# A nanobody against ribosomal protein bL28

The binder covers an exposed strand edge on large ribosomal subunit protein bL28, along with the neighbouring strand, the loop between them and the end of an adjacent helix. This surface offers free backbone groups, nonpolar side chains and acidic residues.

Target sequence: MSRVCELSGKAPMTGNTVSHANNKSRRRFLPNLNDVTLISDVLGQSFKLRISAAALRTVDHRGGLDAFLAKAKDDELSVKARAIKKEIEKAQATAA

Starting nanobody sequence: QVKLEESGGGLVQAGGSLRLSCAASERTFNTYAVAWFRQAPGAEREFVAVIRRSDDRTYYADSVKGRFTISRDNAKVTVYLQMNNLKREDTAVYFCAVIKRKPYILNEGRFDYWGQGTQVTVSS

Predicted complex (target, then binder):
């Protein structure tokens, strides 16, 4: 069901290219989503999100969850990740 | 070399409390954070709590928030995990670990040194 990367919106490479003629070998392809615990310094909290290895590398490159979410498009984020982004924006606006 | 030694584990009734200690060598002063993880039988090791060295900020897994408190005694180079209102689900081997890189990501593969673990068993 919701086997989509929470930070990029990309589905795992699974049955989306399904052919009804030969699905046996493709049914054993498992998505590479991992549960990852990420810190938000702005919110003073950690969050557990299910994300792809590619998204994790992007989080590392940008220097953490707060920096990642600052540049993320809302339609690429899960409901949970979008809520985190909005809380970060709210916290930063209040501190200003 | 960083050396970590956990203590304080044991058998406790549900609703009870325990305080775990993680004693570390002086070389842990070169680390960014100290964390507690736990592993129940047949399960993957999971993050519990972390305290960051630079600013003493603390972060918790949702399952223990409000019940567990991580703290540090700089005079003794010791990190504690106070565990209150213990539940059967808290039964696990508890490990302390240190990370030498910036702790944006708190998964076990990010941690550089590990203690040997201390058993916590919560009975009803």
């Amino acid at each position: 069901m919701s086997r989509v990367c929470e930070l990029s919106g990309k589905a795992p490479m699974t049955g989306n290219t399904v052919s009804h003629a030969n699905n046996k070998s493709r049914r054993r392809f498992l998505p590479n989503l991992n549960d990852v615990t990420l810190i938000s310094d702005v919110l003073g909290q950690s969050f557990k999100l299910r994300i792809s290895a590619a998204a994790l590398r992007t989080v590392d490159h940008r220097g953490g969850l707060d920096a990642f979410l600052a540049k993320a498009k809302d339609d690429e984020l899960s409901v949970k990740a979008r809520a985190i982004k909005k809380e970060i924006e709210k916290a930063q606006a209040t501190a200003a | 070399q960083v050396k970590l030694e956990e203590s304080g584990g044991g058998l406790v009734q549900a609703g009870g409390s325990l305080r775990l200690s993680c004693a570390a060598s002086e070389r842990t002063f070169n680390t960014y954070a100290v964390a507690w993880f736990r592993q129940a039988p047949g399960a993957e090791r999971e993050f519990v709590a972390v305290i960051r060295r630079s600013d003493d900020r603390t972060y918790y897994a949702d399952s223990v928030k409000g019940r567990f408190t991580i703290s540090r005694d700089n005079a003794k180079v010791t990190v504690y995990l106070q565990m209150n209102n213990l539940k059967r689900e808290d039964t696990a081997v508890y490990f302390c670990a240190v990370i030498k890189r910036k702790p944006y990501i708190l998964n076990e593969g990010r941690f550089d040194y590990w203690g040997q673990g201390t058993q916590v068993t919560v009975s009803s």

Residues are numbered sequentially along each chain, without an antibody numbering scheme. All structures and changes in binding come from computational modelling, not measurement.

The binder's CDR3 runs along the target strand around T37 and I39 and reaches helix residues L56 and D60. Its CDR2 meets the target loop at D41. Every mutation is in the binder, and each variant is compared with its parent, the best design so far.

## The CDR2 contact and the CDR3 strand

Introducing Y59->K into the binder sharply decreases its predicted affinity. The CDR2 tyrosine lies against target I39, G44, Q45 and S46 and hydrogen bonds to D41, whereas the lysine variant cannot be placed reliably. Although its charge suits an aspartate, lysine probably lacks the broad, flat surface this patch needs. The starting design remains the parent.

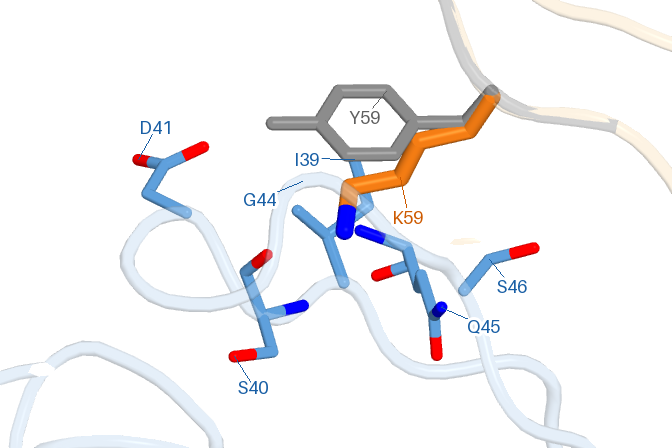
Y59->K, laid onto the parent's pose near target I39, D41 and G44 to S46, with the old side chain gray, the new one orange and target residues blue. These views use one predicted model apiece and draw its polar contacts as dashes; some don't hold up in repeat predictions, and the text doesn't count them.

The next variant, A33->S/Y104->R, is predicted to stabilize binding. Position 33, in CDR1, has no lasting target contact either way. In CDR3, arginine keeps the tyrosine's backbone pairing with target I39, its hydrogen bond to the G63 backbone and its contact with G63 and G64. Binder K102 gains a salt bridge to target D41, which may help, but neither mutation can be credited alone. Both carry forward.

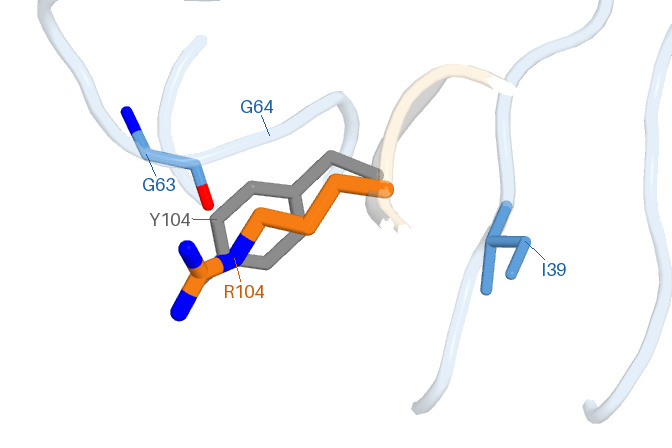
Y104->R beside target I39, G63 and G64.

With I105->L/L106->I, the binder underperforms the parent in predicted binding. Position 105 still touches target L38 and L56 but loses D60, while 106 retains its backbone pairing with T37 and its contact with T37 and I39. Binder K102 loses its salt bridge, binder N107 leaves target V36, and binder E44 approaches the like-charged target D35. Swapping these isomers moves only their branch points, so exact shape seems to matter. The parent stays.

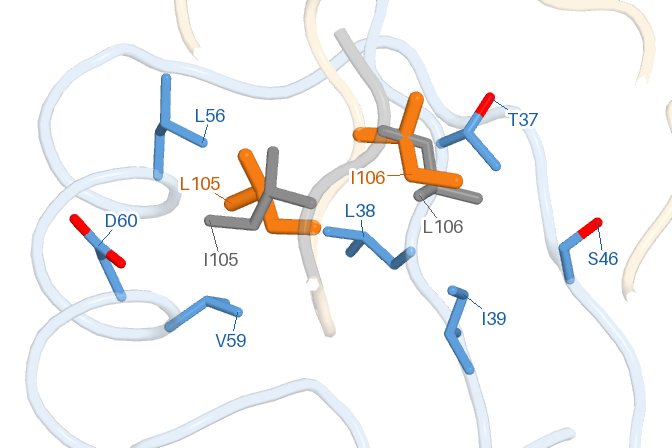
I105->L/L106->I with target T37, L38, I39, L56 and D60.

Introducing Y59->R greatly lowers predicted affinity and is not kept. Arginine still covers target I39, G44 and Q45, but the hydrogen bond to D41 disappears and no salt bridge replaces it. Covering the patch is apparently insufficient without the rigid ring and its well-placed hydroxyl.

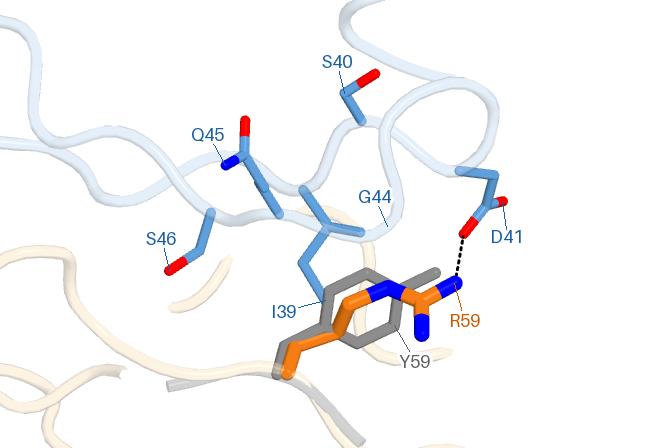
Y59->R near target I39, D41, G44 and Q45.

For P103->N, the computed verdict is weaker binding, so the proline stays. Both residues only graze target I39, and the salt bridge to target D41 passes from binder K102 to R104. These contacts do not clearly explain the loss; proline may help by stiffening CDR3.

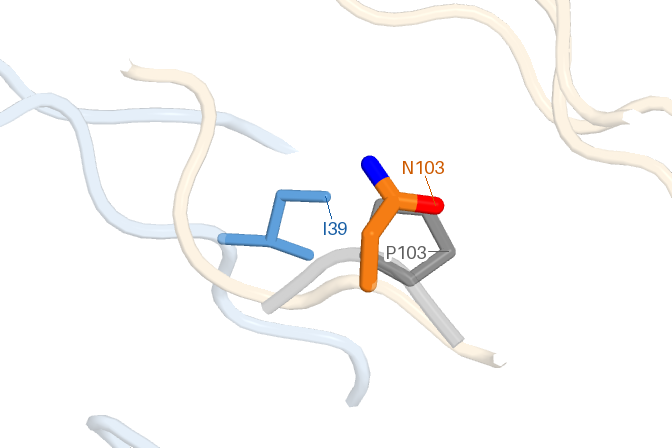
P103->N next to target I39.

The Y59->E/R110->K variant falls far below the parent in predicted binding and is dropped. The parent uses Y59 at the target's D41 loop and R110 in a salt bridge with target D60, but the variant has no dependable bound structure. Lysine preserves the charge at 110, while glutamate brings a negative charge toward D41. This pair cannot separate their effects.

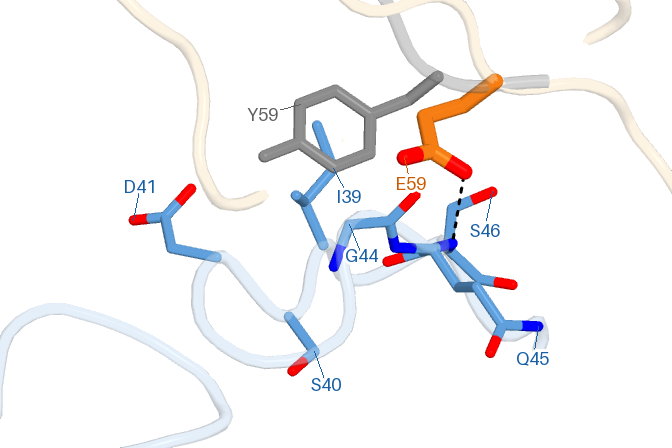
Y59->E near target I39, D41, G44 and Q45.

Introducing Y59->R/I105->Y causes a large drop in expected affinity and is also set aside. The binding geometry becomes uncertain. Tyrosine might crowd the space that I105 fills against target L38, L56 and D60, but Y59->R is already very costly alone, so little can be concluded about 105.

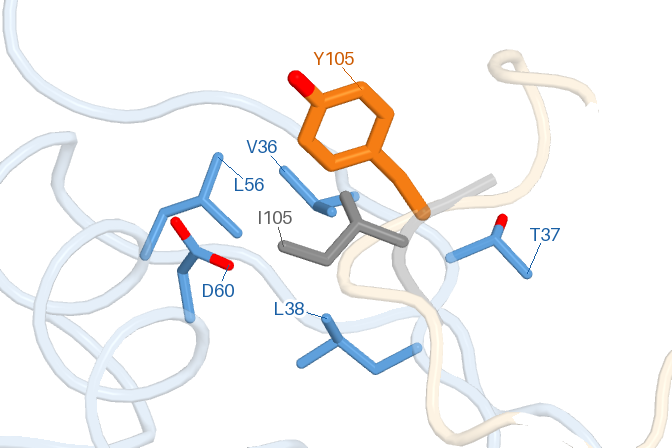
I105->Y among target L38, L56 and D60.

On its own, Y59->E is predicted to destabilize binding strongly, and the model settles on no clear complex. Glutamate removes the ring and would likely repel target D41. This mutation suffices for a large loss without R110->K. With either charge unfavorable at 59, the tyrosine itself appears important, and it stays.

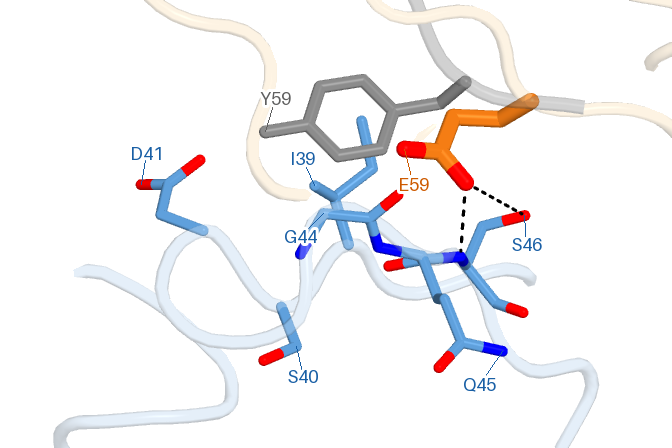
Y59->E beside target D41 and the G44 to S46 segment.

## The T37 and I39 strand edge

With L106->Y, predicted binding is far poorer than the parent's. Leucine pairs its backbone with target T37 and rests its side chain against T37 and I39; the tyrosine variant has no trustworthy placement. A larger, rigid ring may prevent the backbones from meeting.

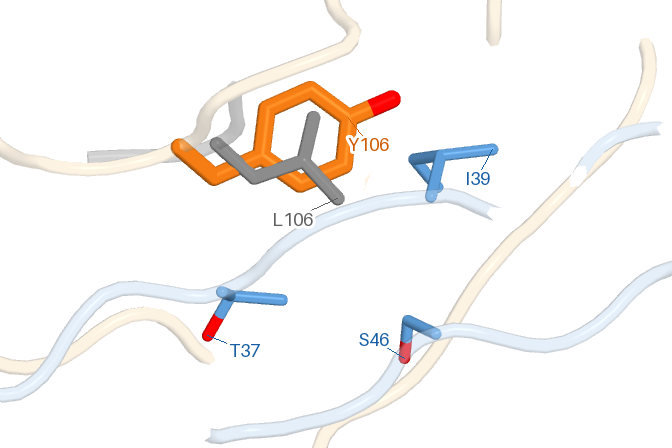
L106->Y with target T37, I39 and S46.

Introducing L106->Q also reduces modelled affinity steeply, leaving the complex unresolved. Glutamine is close to leucine in size, but would put a polar amide against target I39 and the methyl group of T37. Together, these two variants suggest a need for both compactness and nonpolar character. Leucine stays.

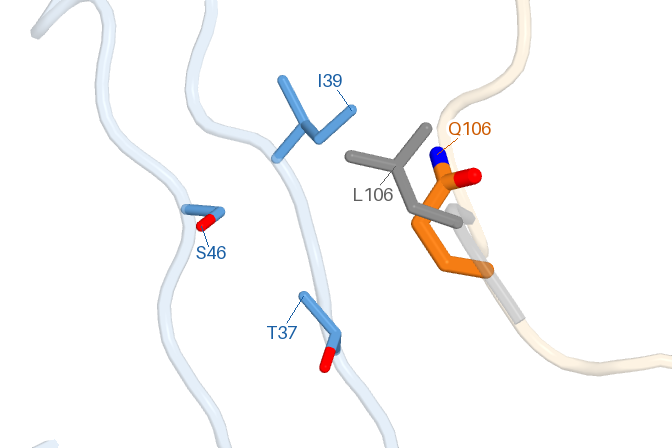
L106->Q with target T37, I39 and S46.

The computed verdict on R57->Q/L106->F is strongly destabilizing, and neither mutation is kept. In the parent, CDR2 residue R57 lies against target D41, hydrogen bonds to its backbone and forms a salt bridge with it. Glutamine removes that charge, while phenylalanine adds bulk over target T37 and I39. Either could explain why no convincing complex emerges.

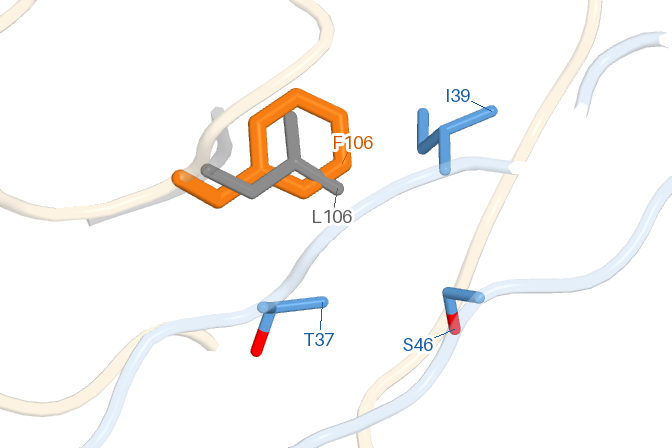
L106->F near target T37, I39 and S46.

The I105->S variant trails the parent by a wide margin in predicted binding and is discarded. Isoleucine spans target L38 on the strand and L56 and D60 on the helix, whereas the serine variant cannot be positioned with confidence. A small polar side chain probably leaves this largely hydrophobic site unfilled.

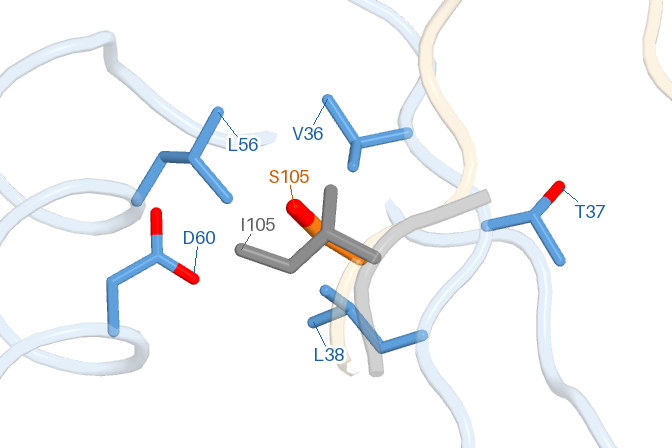
I105->S among target L38, L56 and D60.

Introducing I99->T/R104->Y leaves predicted affinity about unchanged, so the parent stands. Position 99, in CDR3, makes no persistent target contact. The restored tyrosine keeps the backbone pairing with target I39 and the contact with G63 and G64, though the hydrogen bond to G63 and binder K102's salt bridge are lost. Arginine therefore seems dispensable at 104, unless I99->T masks a cost.

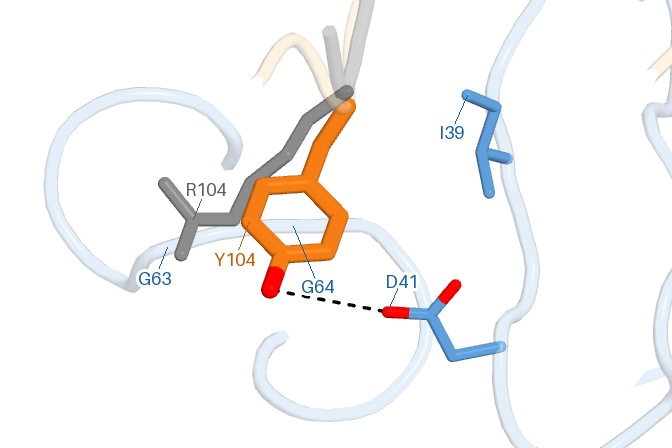
R104->Y near target I39, D41, G63 and G64.

L106->F/N107->V is predicted to be heavily destabilizing and is not carried forward. The parent's N107 hydrogen bonds to the backbone of target D35 and T37 and touches V36; the variant yields no reliable arrangement. Valine has no side-chain hydrogen bonding groups, and phenylalanine may crowd the strand, but their contributions are not separated.

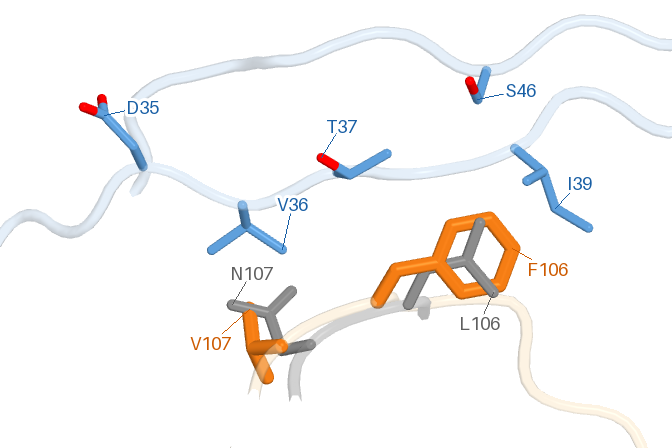
L106->F/N107->V along target D35, V36, T37 and I39.

## Around the D41 loop

With R101->G, the binder outperforms the parent in predicted binding and becomes the new parent. Neither residue at this CDR3 position holds a target contact. Binder R104 takes over the salt bridge to target D41 from K102 and loses contact with G63. The same handover accompanies a loss with P103->N, so it is an unlikely explanation. Glycine may instead let the loop settle more comfortably.

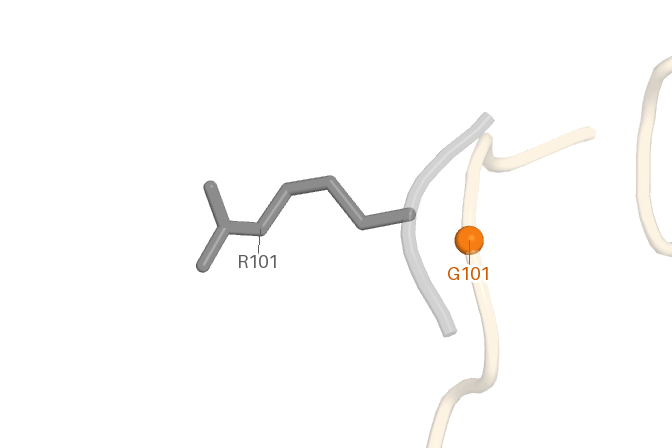
R101->G, with no target residue close enough to be drawn.

Introducing T28->S/R104->L increases predicted affinity, and both mutations carry forward. Position 28, in CDR1, has no stable target contact. Leucine keeps the backbone pairing with target I39 and the contact with G64, and adds nonpolar contact with I39. It gives up the salt bridge to target D41, while binder R57 and K102 regain theirs. Better packing and rearranged charges plausibly help, though R104->L is not tested alone.

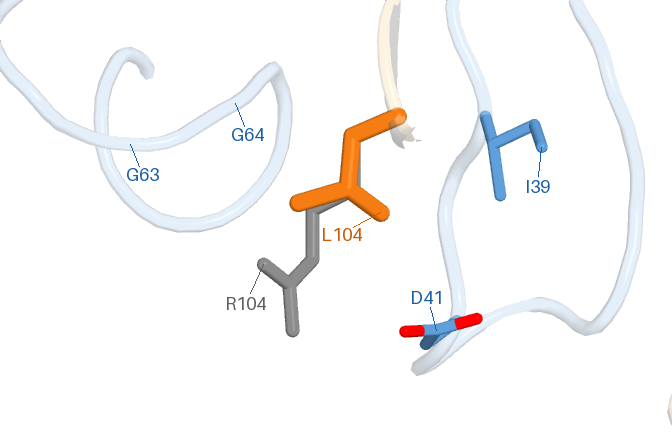
R104->L with target I39, D41, G63 and G64.

For R52->T, the predicted verdict is much weaker binding. The CDR2 arginine forms a salt bridge with target D41, while threonine makes no lasting contact. Binder L104 gains contact with target G63, binder N107 touches target V36, and binder D55 no longer sits near the like-charged D41. These changes evidently do not make up for the lost salt bridge, and R52 stays.

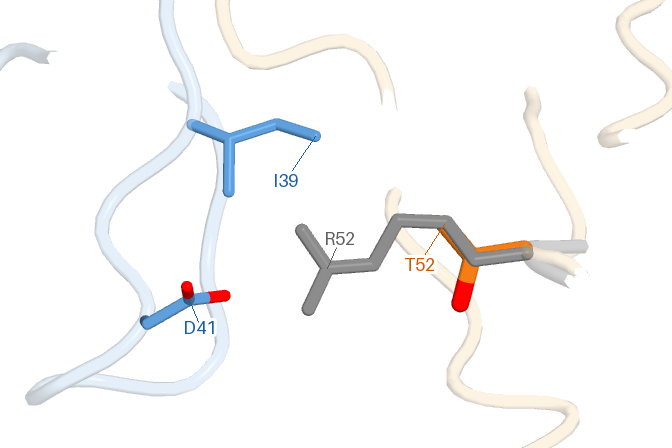
R52->T near target I39 and D41.

## The complex as a whole

The best design carries T28->S/A33->S/R101->G/R104->L, where position 104 began as tyrosine. It is predicted to bind far better than the starting nanobody, with moderate confidence in the modelled interface.

Final sequence: QVKLEESGGGLVQAGGSLRLSCAASERSFNTYSVAWFRQAPGAEREFVAVIRRSDDRTYYADSVKGRFTISRDNAKVTVYLQMNNLKREDTAVYFCAVIKGKPLILNEGRFDYWGQGTQVTVSS

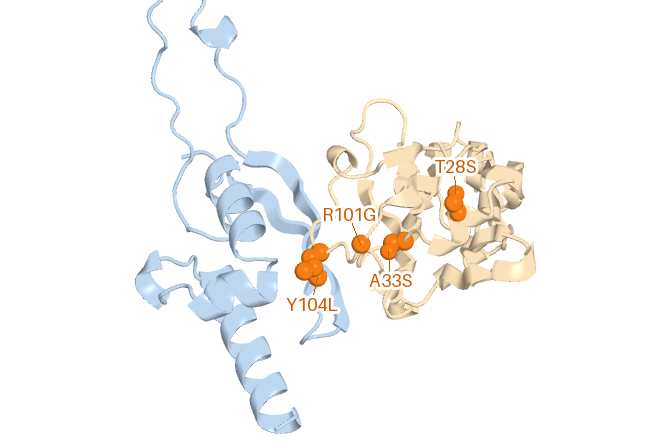
The whole final complex, with the target pale blue, the binder pale orange and side chains that differ from the start as orange spheres.

The predictions favor a CDR3 whose backbone pairs with target I39 and T37 through binder positions 104 and 106. Position 106 is best served by leucine, and 105 by isoleucine reaching target L38, L56, V59 and D60. Position 104 is more tolerant, with leucine adding contact to I39 in the best design. Proline at 103 and glycine at 101 are preferred, possibly for loop shape.

At the target's D41 loop, the predictions favor binder Y59, with its ring on target I39, G44 and Q45 and its hydroxyl at D41, plus the positive charge of binder R52. Binder R57 and K102 also pair with D41, binder R110 with target D60, and binder E46 with target K48, though no variant isolates their value. The changes to avoid are charged replacements at binder position 59, a small polar residue at 105, a bulky or polar one at 106, and loss of the arginine at 52.